# Side-chain swaps in a minibinder against a DUF305 protein

The target is a DUF305 domain-containing protein from Streptosporangiaceae.

Target sequence: MRAGAFLARPATAAVVLAASLTMGCAATAPVPRPSAAPGGQATAPSPAALTAAGDFGPTDVAWVELMIPMDELALRMLALVPDKSPDPDMKRLAARISTAHRTELVKLRQLLLRSGVPETNPHQGHNMPGMVTPEELGAIGRTSGAAFDRLVTEHLREHLMQSVVVAQGEQRSGTSEDTRTLAAAMEKTRSSQLADLDRLAG

Starting minibinder: MRVSPERVRRFLERNGKRQFRFALDFVRSARARGDAALVEAGGDLLDLLAPAPPYASPEERRRLEEALRGRR

All structures and outcomes below come from computed predictions, not from measurements.

## Step 1: F11V, L12F and E65I

Swapping F11V, L12F and E65I into the starting binder ranks far worse. In the first helix, F11 originally lies against target E158, M161, Q162 and V165, and L12 also meets V165; binder E65 has no stable partner. The variant cannot be placed reliably. Losing the aromatic ring or crowding its neighbor could be responsible, but neither is isolated.

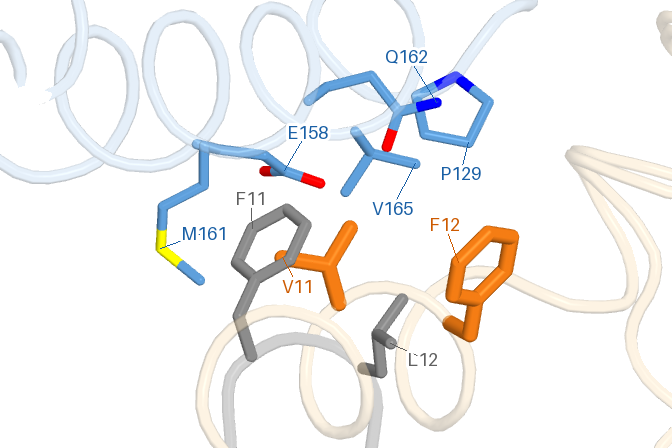
F11V and L12F, with old side chains in gray, new ones in orange, and target P129, E158, M161, Q162 and V165 in blue. Dashes in these pictures mark polar contacts in a single prediction; the description keeps to bonds found in a majority of the models.

## Step 2: E40I and P51Q

The pair E40I and P51Q is predicted to be very harmful, so the starting design remains the running best. In the second helix, E40 rests on target F6 and P51 grazes target R172. No dependable binding arrangement emerges after the swaps, a loss that these modest contacts do not explain.

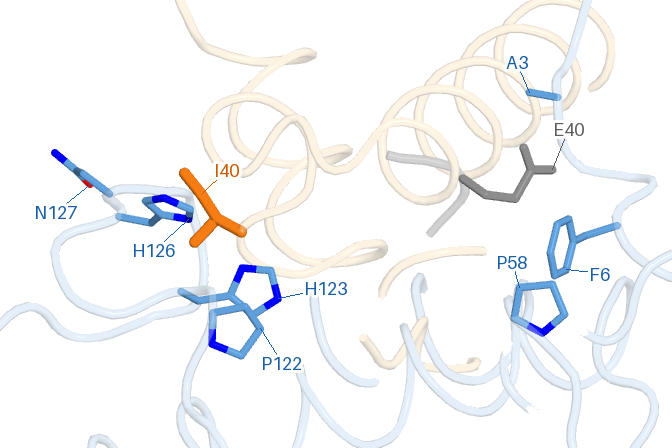
E40I overlaid on the earlier pose, with target residues including F6, P58 and P122.

## Step 3: L38Q and R61K

With L38Q and R61K, the design ranks better and becomes the running best. L38, in the second helix, sits against target P122, which the glutamine only brushes. Position 61, in the third helix, has no steady contact either way. Elsewhere, binder F22 gains target N127 and binder L45 gains target H123, while binder L48 loses target V166. The benefit may come from this repacking, although neither swap can be credited alone.

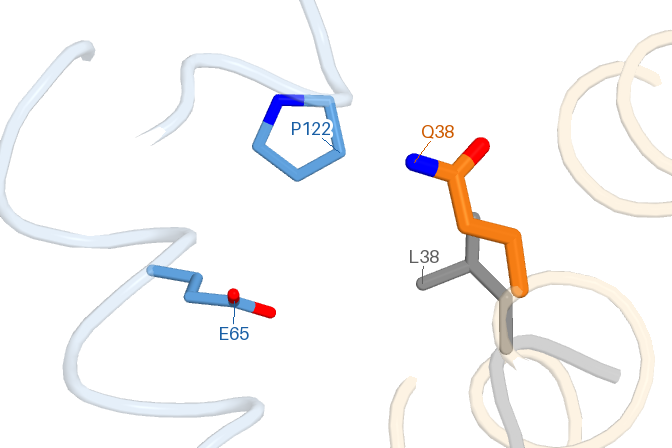
L38Q with target E65 and P122.

## Step 4: F11Y and L48K

Combining F11Y with L48K ranks far worse than the running best. Beforehand, F11 contacts target M161, Q162 and V165, and L48, in the second helix, nestles among target T59, A62, W63, G169 and E170. The variant has no trustworthy placement. Tyrosine keeps the ring, whereas lysine brings a charge into a snug leucine site, making L48K the likelier cause on chemical grounds.

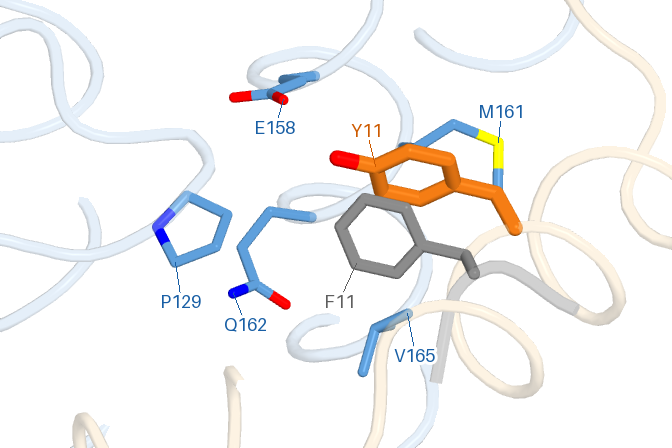
F11Y overlaid on the earlier pose, with target E158, M161, Q162 and V165.

## Step 5: R18E, D35E and A41G

Together, R18E, D35E and A41G are predicted to be very harmful. R18, in the first helix, had rested on target P129, while D35 and A41 had no stable partners. The binder now adopts a different pose, with E18 skimming target V106 and E35 skimming target A52. Charge reversal near acidic target E158, or a helix loosened by glycine, could disfavor the original arrangement.

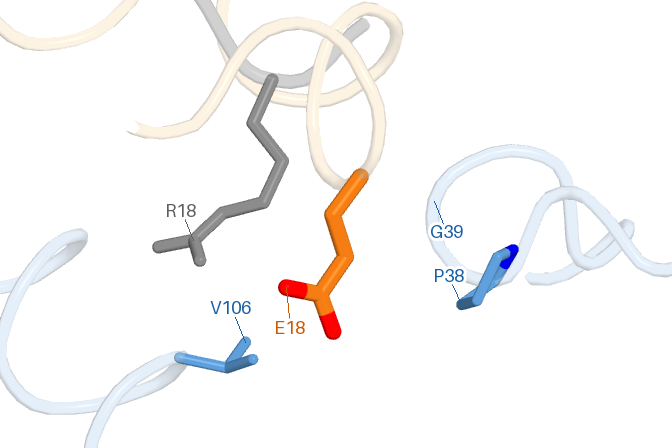
R18E with target P38, G39 and V106, the old binder overlaid on the new pose.

## Step 6: F11N, A37T and L48I

The variant carrying F11N, A37T and L48I ranks far worse. Its position on the target is uncertain, so new contacts cannot be assigned. Asparagine removes the ring that covered target M161, Q162 and V165, and isoleucine, branched nearer the backbone, may fit less well beside target A62 and W63. Binder A37 had no steady contact to lose.

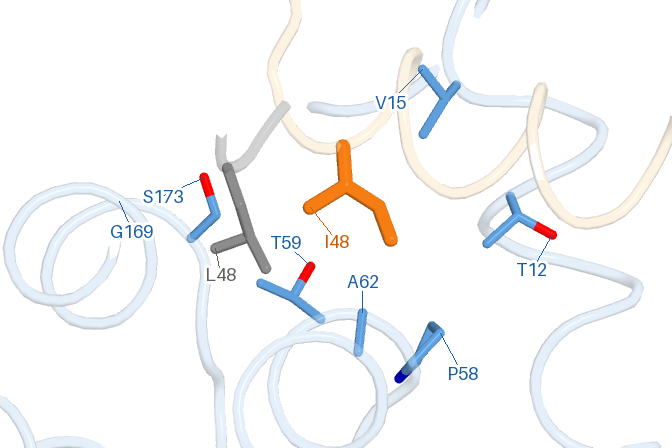
L48I overlaid on the earlier pose, with target residues including T59, A62 and G169.

## Step 7: R7E, V8E and R69A

Introducing R7E, V8E and R69A is predicted to be strongly harmful. R7, in the first helix, forms a salt bridge with target D198 and lies along target M161 and L194. E7 keeps M161 but puts a negative charge beside D198, which probably outweighs any relief from removing a positive charge near target R157. Binder position 8 touches the target only lightly before and after, and position 69 stays unengaged.

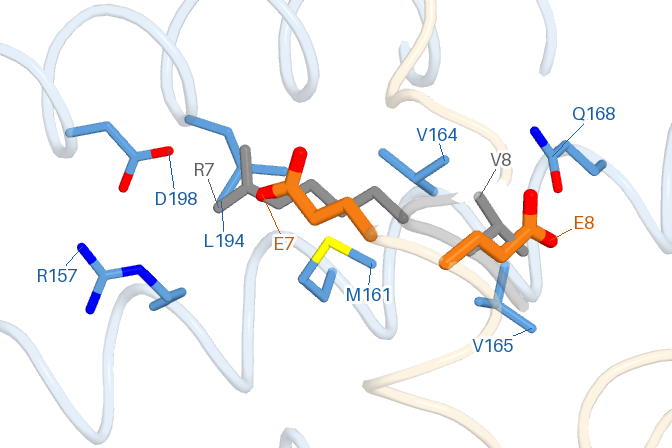
R7E and V8E with target residues including R157, M161, L194 and D198.

## Step 8: V3R, R7F and D44I

The swaps V3R, R7F and D44I rank far worse. V3, in the binder's opening loop, contacts target M161, V164 and S191 and makes a backbone hydrogen bond to S191; arginine holds none of these. F7 retains target M161 and L194 but cannot pair with D198, while I44 meets target P58 and T59 as aspartate did. The lost loop anchor and salt bridge are plausible causes.

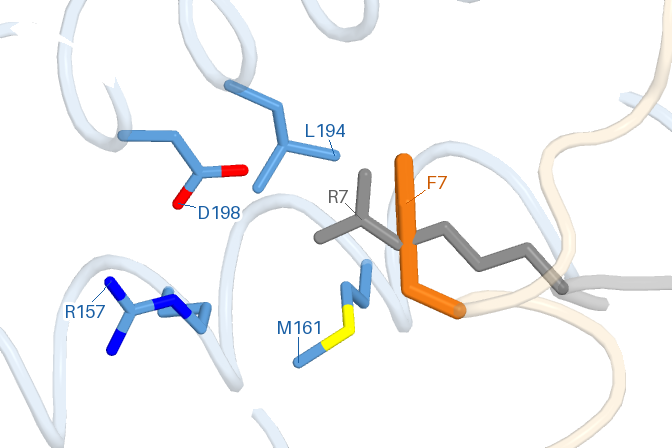
R7F with target R157, M161, L194 and D198.

## Step 9: Q19M and F26Q

Pairing Q19M with F26Q, both in the first helix, is predicted to be harmful. Q19 touches target P129 and hydrogen-bonds to target Q162, whereas methionine leans on target M128. F26 spreads across target P122, H123 and H126, where glutamine offers only a hydrogen bond to the P122 backbone. Binder F11 and L48 gain contacts, but these apparently do not repay the lost polar link and aromatic surface.

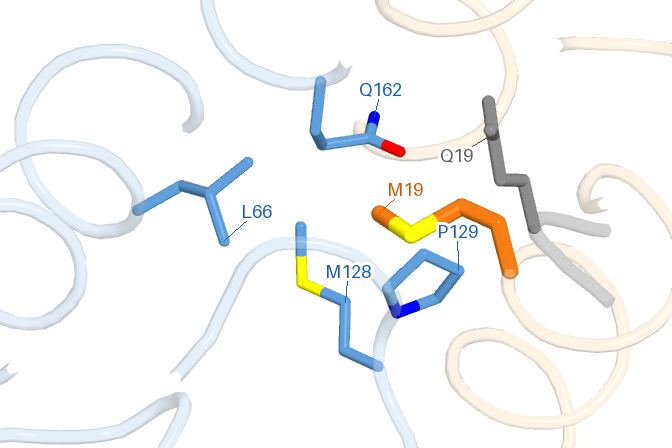
Q19M with target L66, M128, P129 and Q162.

## Step 10: Q19T and F22L

With Q19T and F22L, the design ranks worse. Threonine scarcely reaches target P129 and Q162, and the hydrogen bond disappears. Leucine at position 22 keeps target N127 and M128 but gives up H123 and H126, and binder F26 also loses target H123. Both replacements seem too small to span this part of the interface.

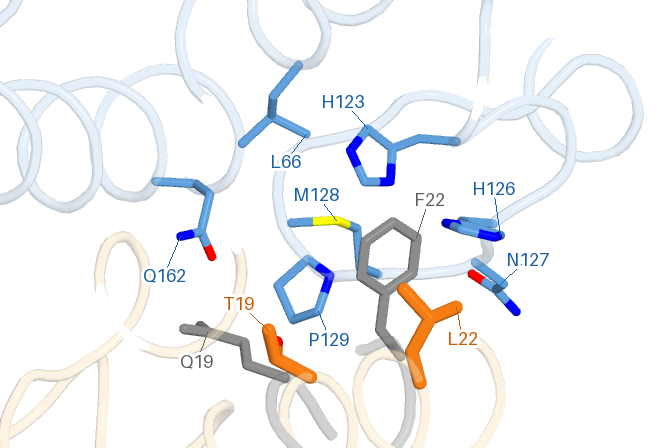
F22L and Q19T with target residues including H123, H126, M128 and Q162.

## Step 11: F11V and A37V

The combination of F11V and A37V is predicted to be very harmful, leaving the step 3 design as the running best. No convincing complex emerges. A37 had no steady contact, whereas F11 covered target M161, Q162 and V165. As in steps 1 and 6, a large drop accompanies removal of that ring, suggesting that it matters, although other swaps are present each time.

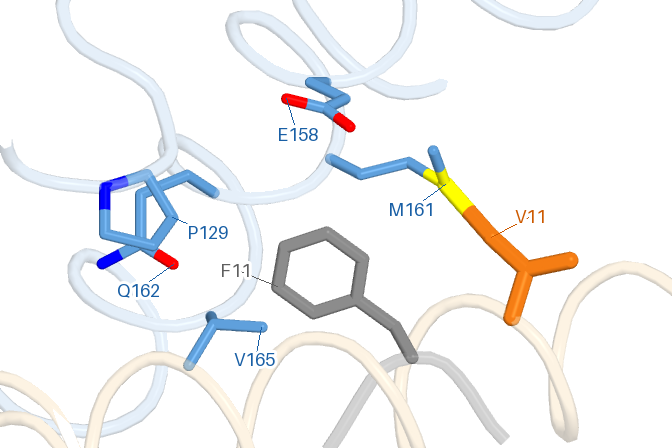
F11V with target P129, E158, M161, Q162 and V165.

## Step 12: D35E and A41T

Swapping in D35E and A41T ranks far worse. Neither D35, in a loop, nor A41, in the second helix, steadily touches the target, so contacts do not explain why the variant lacks a reliable pose. Step 5 changes the same positions, hinting that at least one supports the binder's own shape.

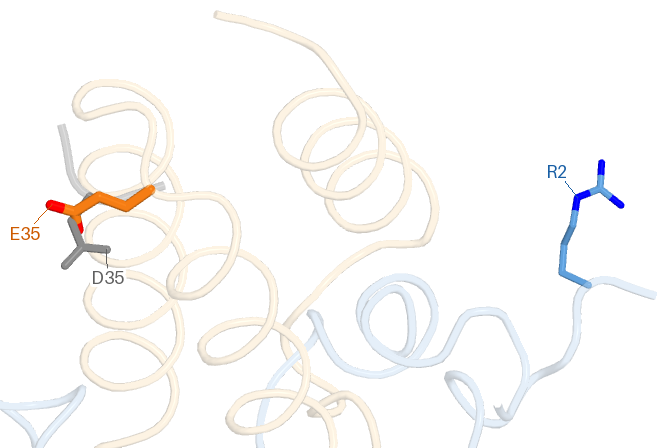
D35E with target R2.

## Step 13: F11Y and P53L

The pair F11Y and P53L is predicted to be helpful, and both enter the running best. Y11 preserves the ring's contacts with target M161, Q162 and V165, adds E158, and hydrogen-bonds to Q162. Position 53 stays unengaged. Binder M1 gains a backbone hydrogen bond to target S191, while binder F22 loses target N127. A ring with a polar tip plausibly suits this partly polar patch, though P53L may contribute. The result also points further toward L48K as the problem in step 4.

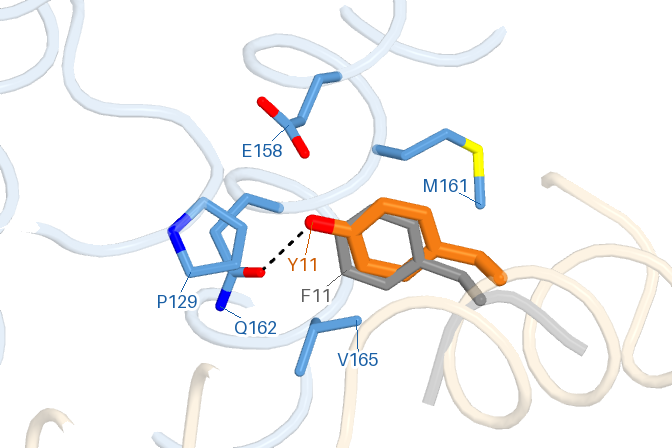
F11Y with target P129, E158, M161, Q162 and V165.

## Step 14: D47G and L48E

Together, D47G and L48E rank far worse. Position 47 loses its backbone hydrogen bond to target R172. E48 forms a salt bridge with that arginine and keeps target G169, but leaves T59, A62, W63 and E170. The binder shifts, and new hydrogen bonds to the backbones of target M128 and P58 do not rescue it. With step 4, this suggests that position 48 tolerates neither charge, although glycine may also weaken the helix.

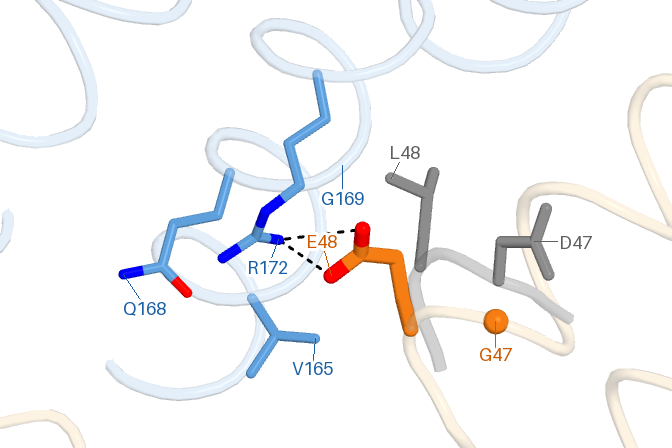
L48E and D47G with target V165, Q168, G169 and R172, the old binder overlaid on the new pose.

## Step 15: Q19N, D44H and L68F

The variant carrying Q19N, D44H and L68F ranks better and becomes the running best. Unlike methionine or threonine, N19 keeps both the packing against target P129 and the hydrogen bond to target Q162. Where D44 met only target P58, H44 also contacts and hydrogen-bonds to T59. In the third helix, F68 reaches target R9, whereas leucine had no stable partner. The gain may reflect a wider interface with its polar link preserved.

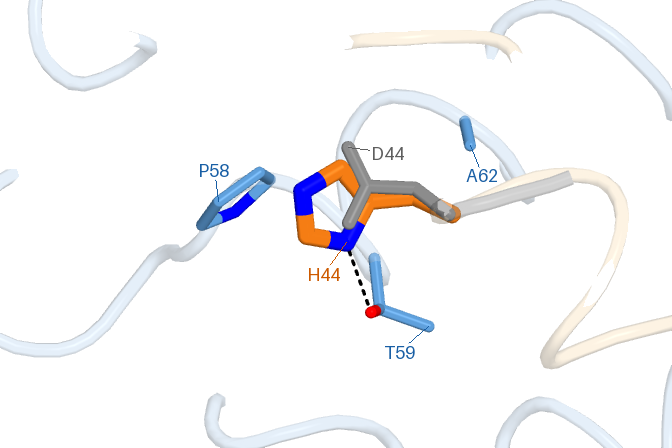
D44H with target P58, T59 and A62, the old binder overlaid on the new pose.

## Step 16: V8K and G43Y

Adding V8K and G43Y is predicted to be harmful. V8 lightly touches target M161, V164, V165 and Q168, while lysine hydrogen-bonds to Q168. Position 43, in the second helix, trades a glancing contact with target R9 for one with target L7. The contacts do not readily explain the decline.

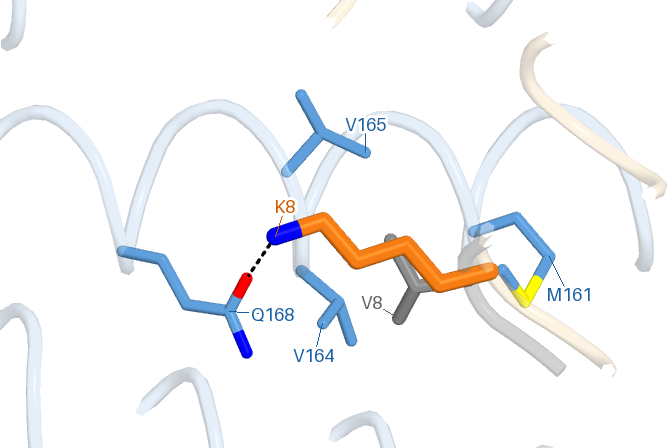
V8K with target M161, V164, V165 and Q168.

## Step 17: M1Q and E40Q

The swaps M1Q and E40Q are predicted to be harmless, ranking about level with the running best, and are not carried forward. M1 grazes target K188 and S191, whereas Q1 makes a backbone hydrogen bond to S191. Position 40 loses a faint contact with target P10. Both changes appear peripheral.

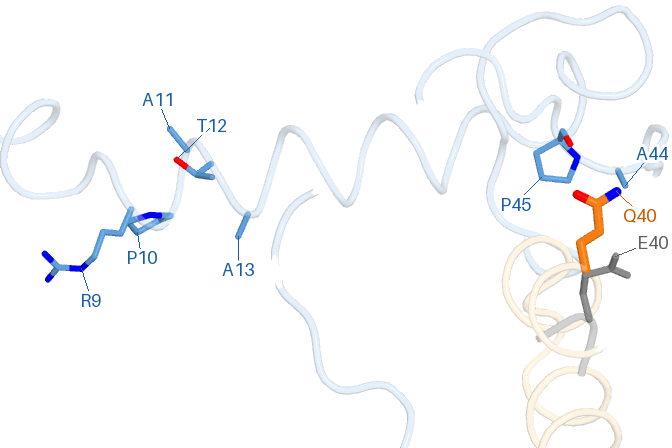
E40Q with target residues including R9, P10 and A11.

## The resulting design

The overall best is the step 15 design, which ranks far better than the start and has a confidently predicted interface. It carries F11Y, Q19N, L38Q, D44H, P53L, R61K and L68F.

Final sequence: MRVSPERVRRYLERNGKRNFRFALDFVRSARARGDAAQVEAGGHLLDLLAPALPYASPEEKRRLEEAFRGRR

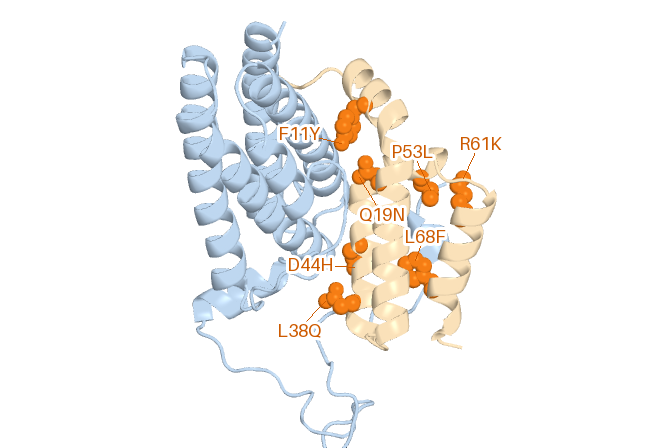
The final complex, with the target in pale blue, the binder in pale orange, and side chains that differ from the start as orange spheres.

## What the target wants from a binder

Because the swaps come in groups, preferences at single positions are inferences. Along the binder's opening loop and first helix, the predictions favor a compact hydrophobic residue at 3 against target M161 and V164, and a positive charge at 7 for target D198. They favor an aromatic ring at 11, preferably tyrosine, and an amide at 19, both hydrogen-bonding to target Q162. Binder R18 suits target P129 and E158, while phenylalanines at 22 and 26 cover the target loop from P122 to M128.

In the second helix, the predictions favor leucine at 48 beside target A62 and W63, with the backbone at 47 bonded to target R172. Histidine at 44 and phenylalanine at 68, in the third helix, extend the modelled interface to target T59 and R9, respectively.

The predictions disfavor charge at binder position 48, acidic residues at 7 or 18, and loss of the rings at 11, 22 or 26. They also suggest keeping binder D35 and A41, even though neither steadily touches the target.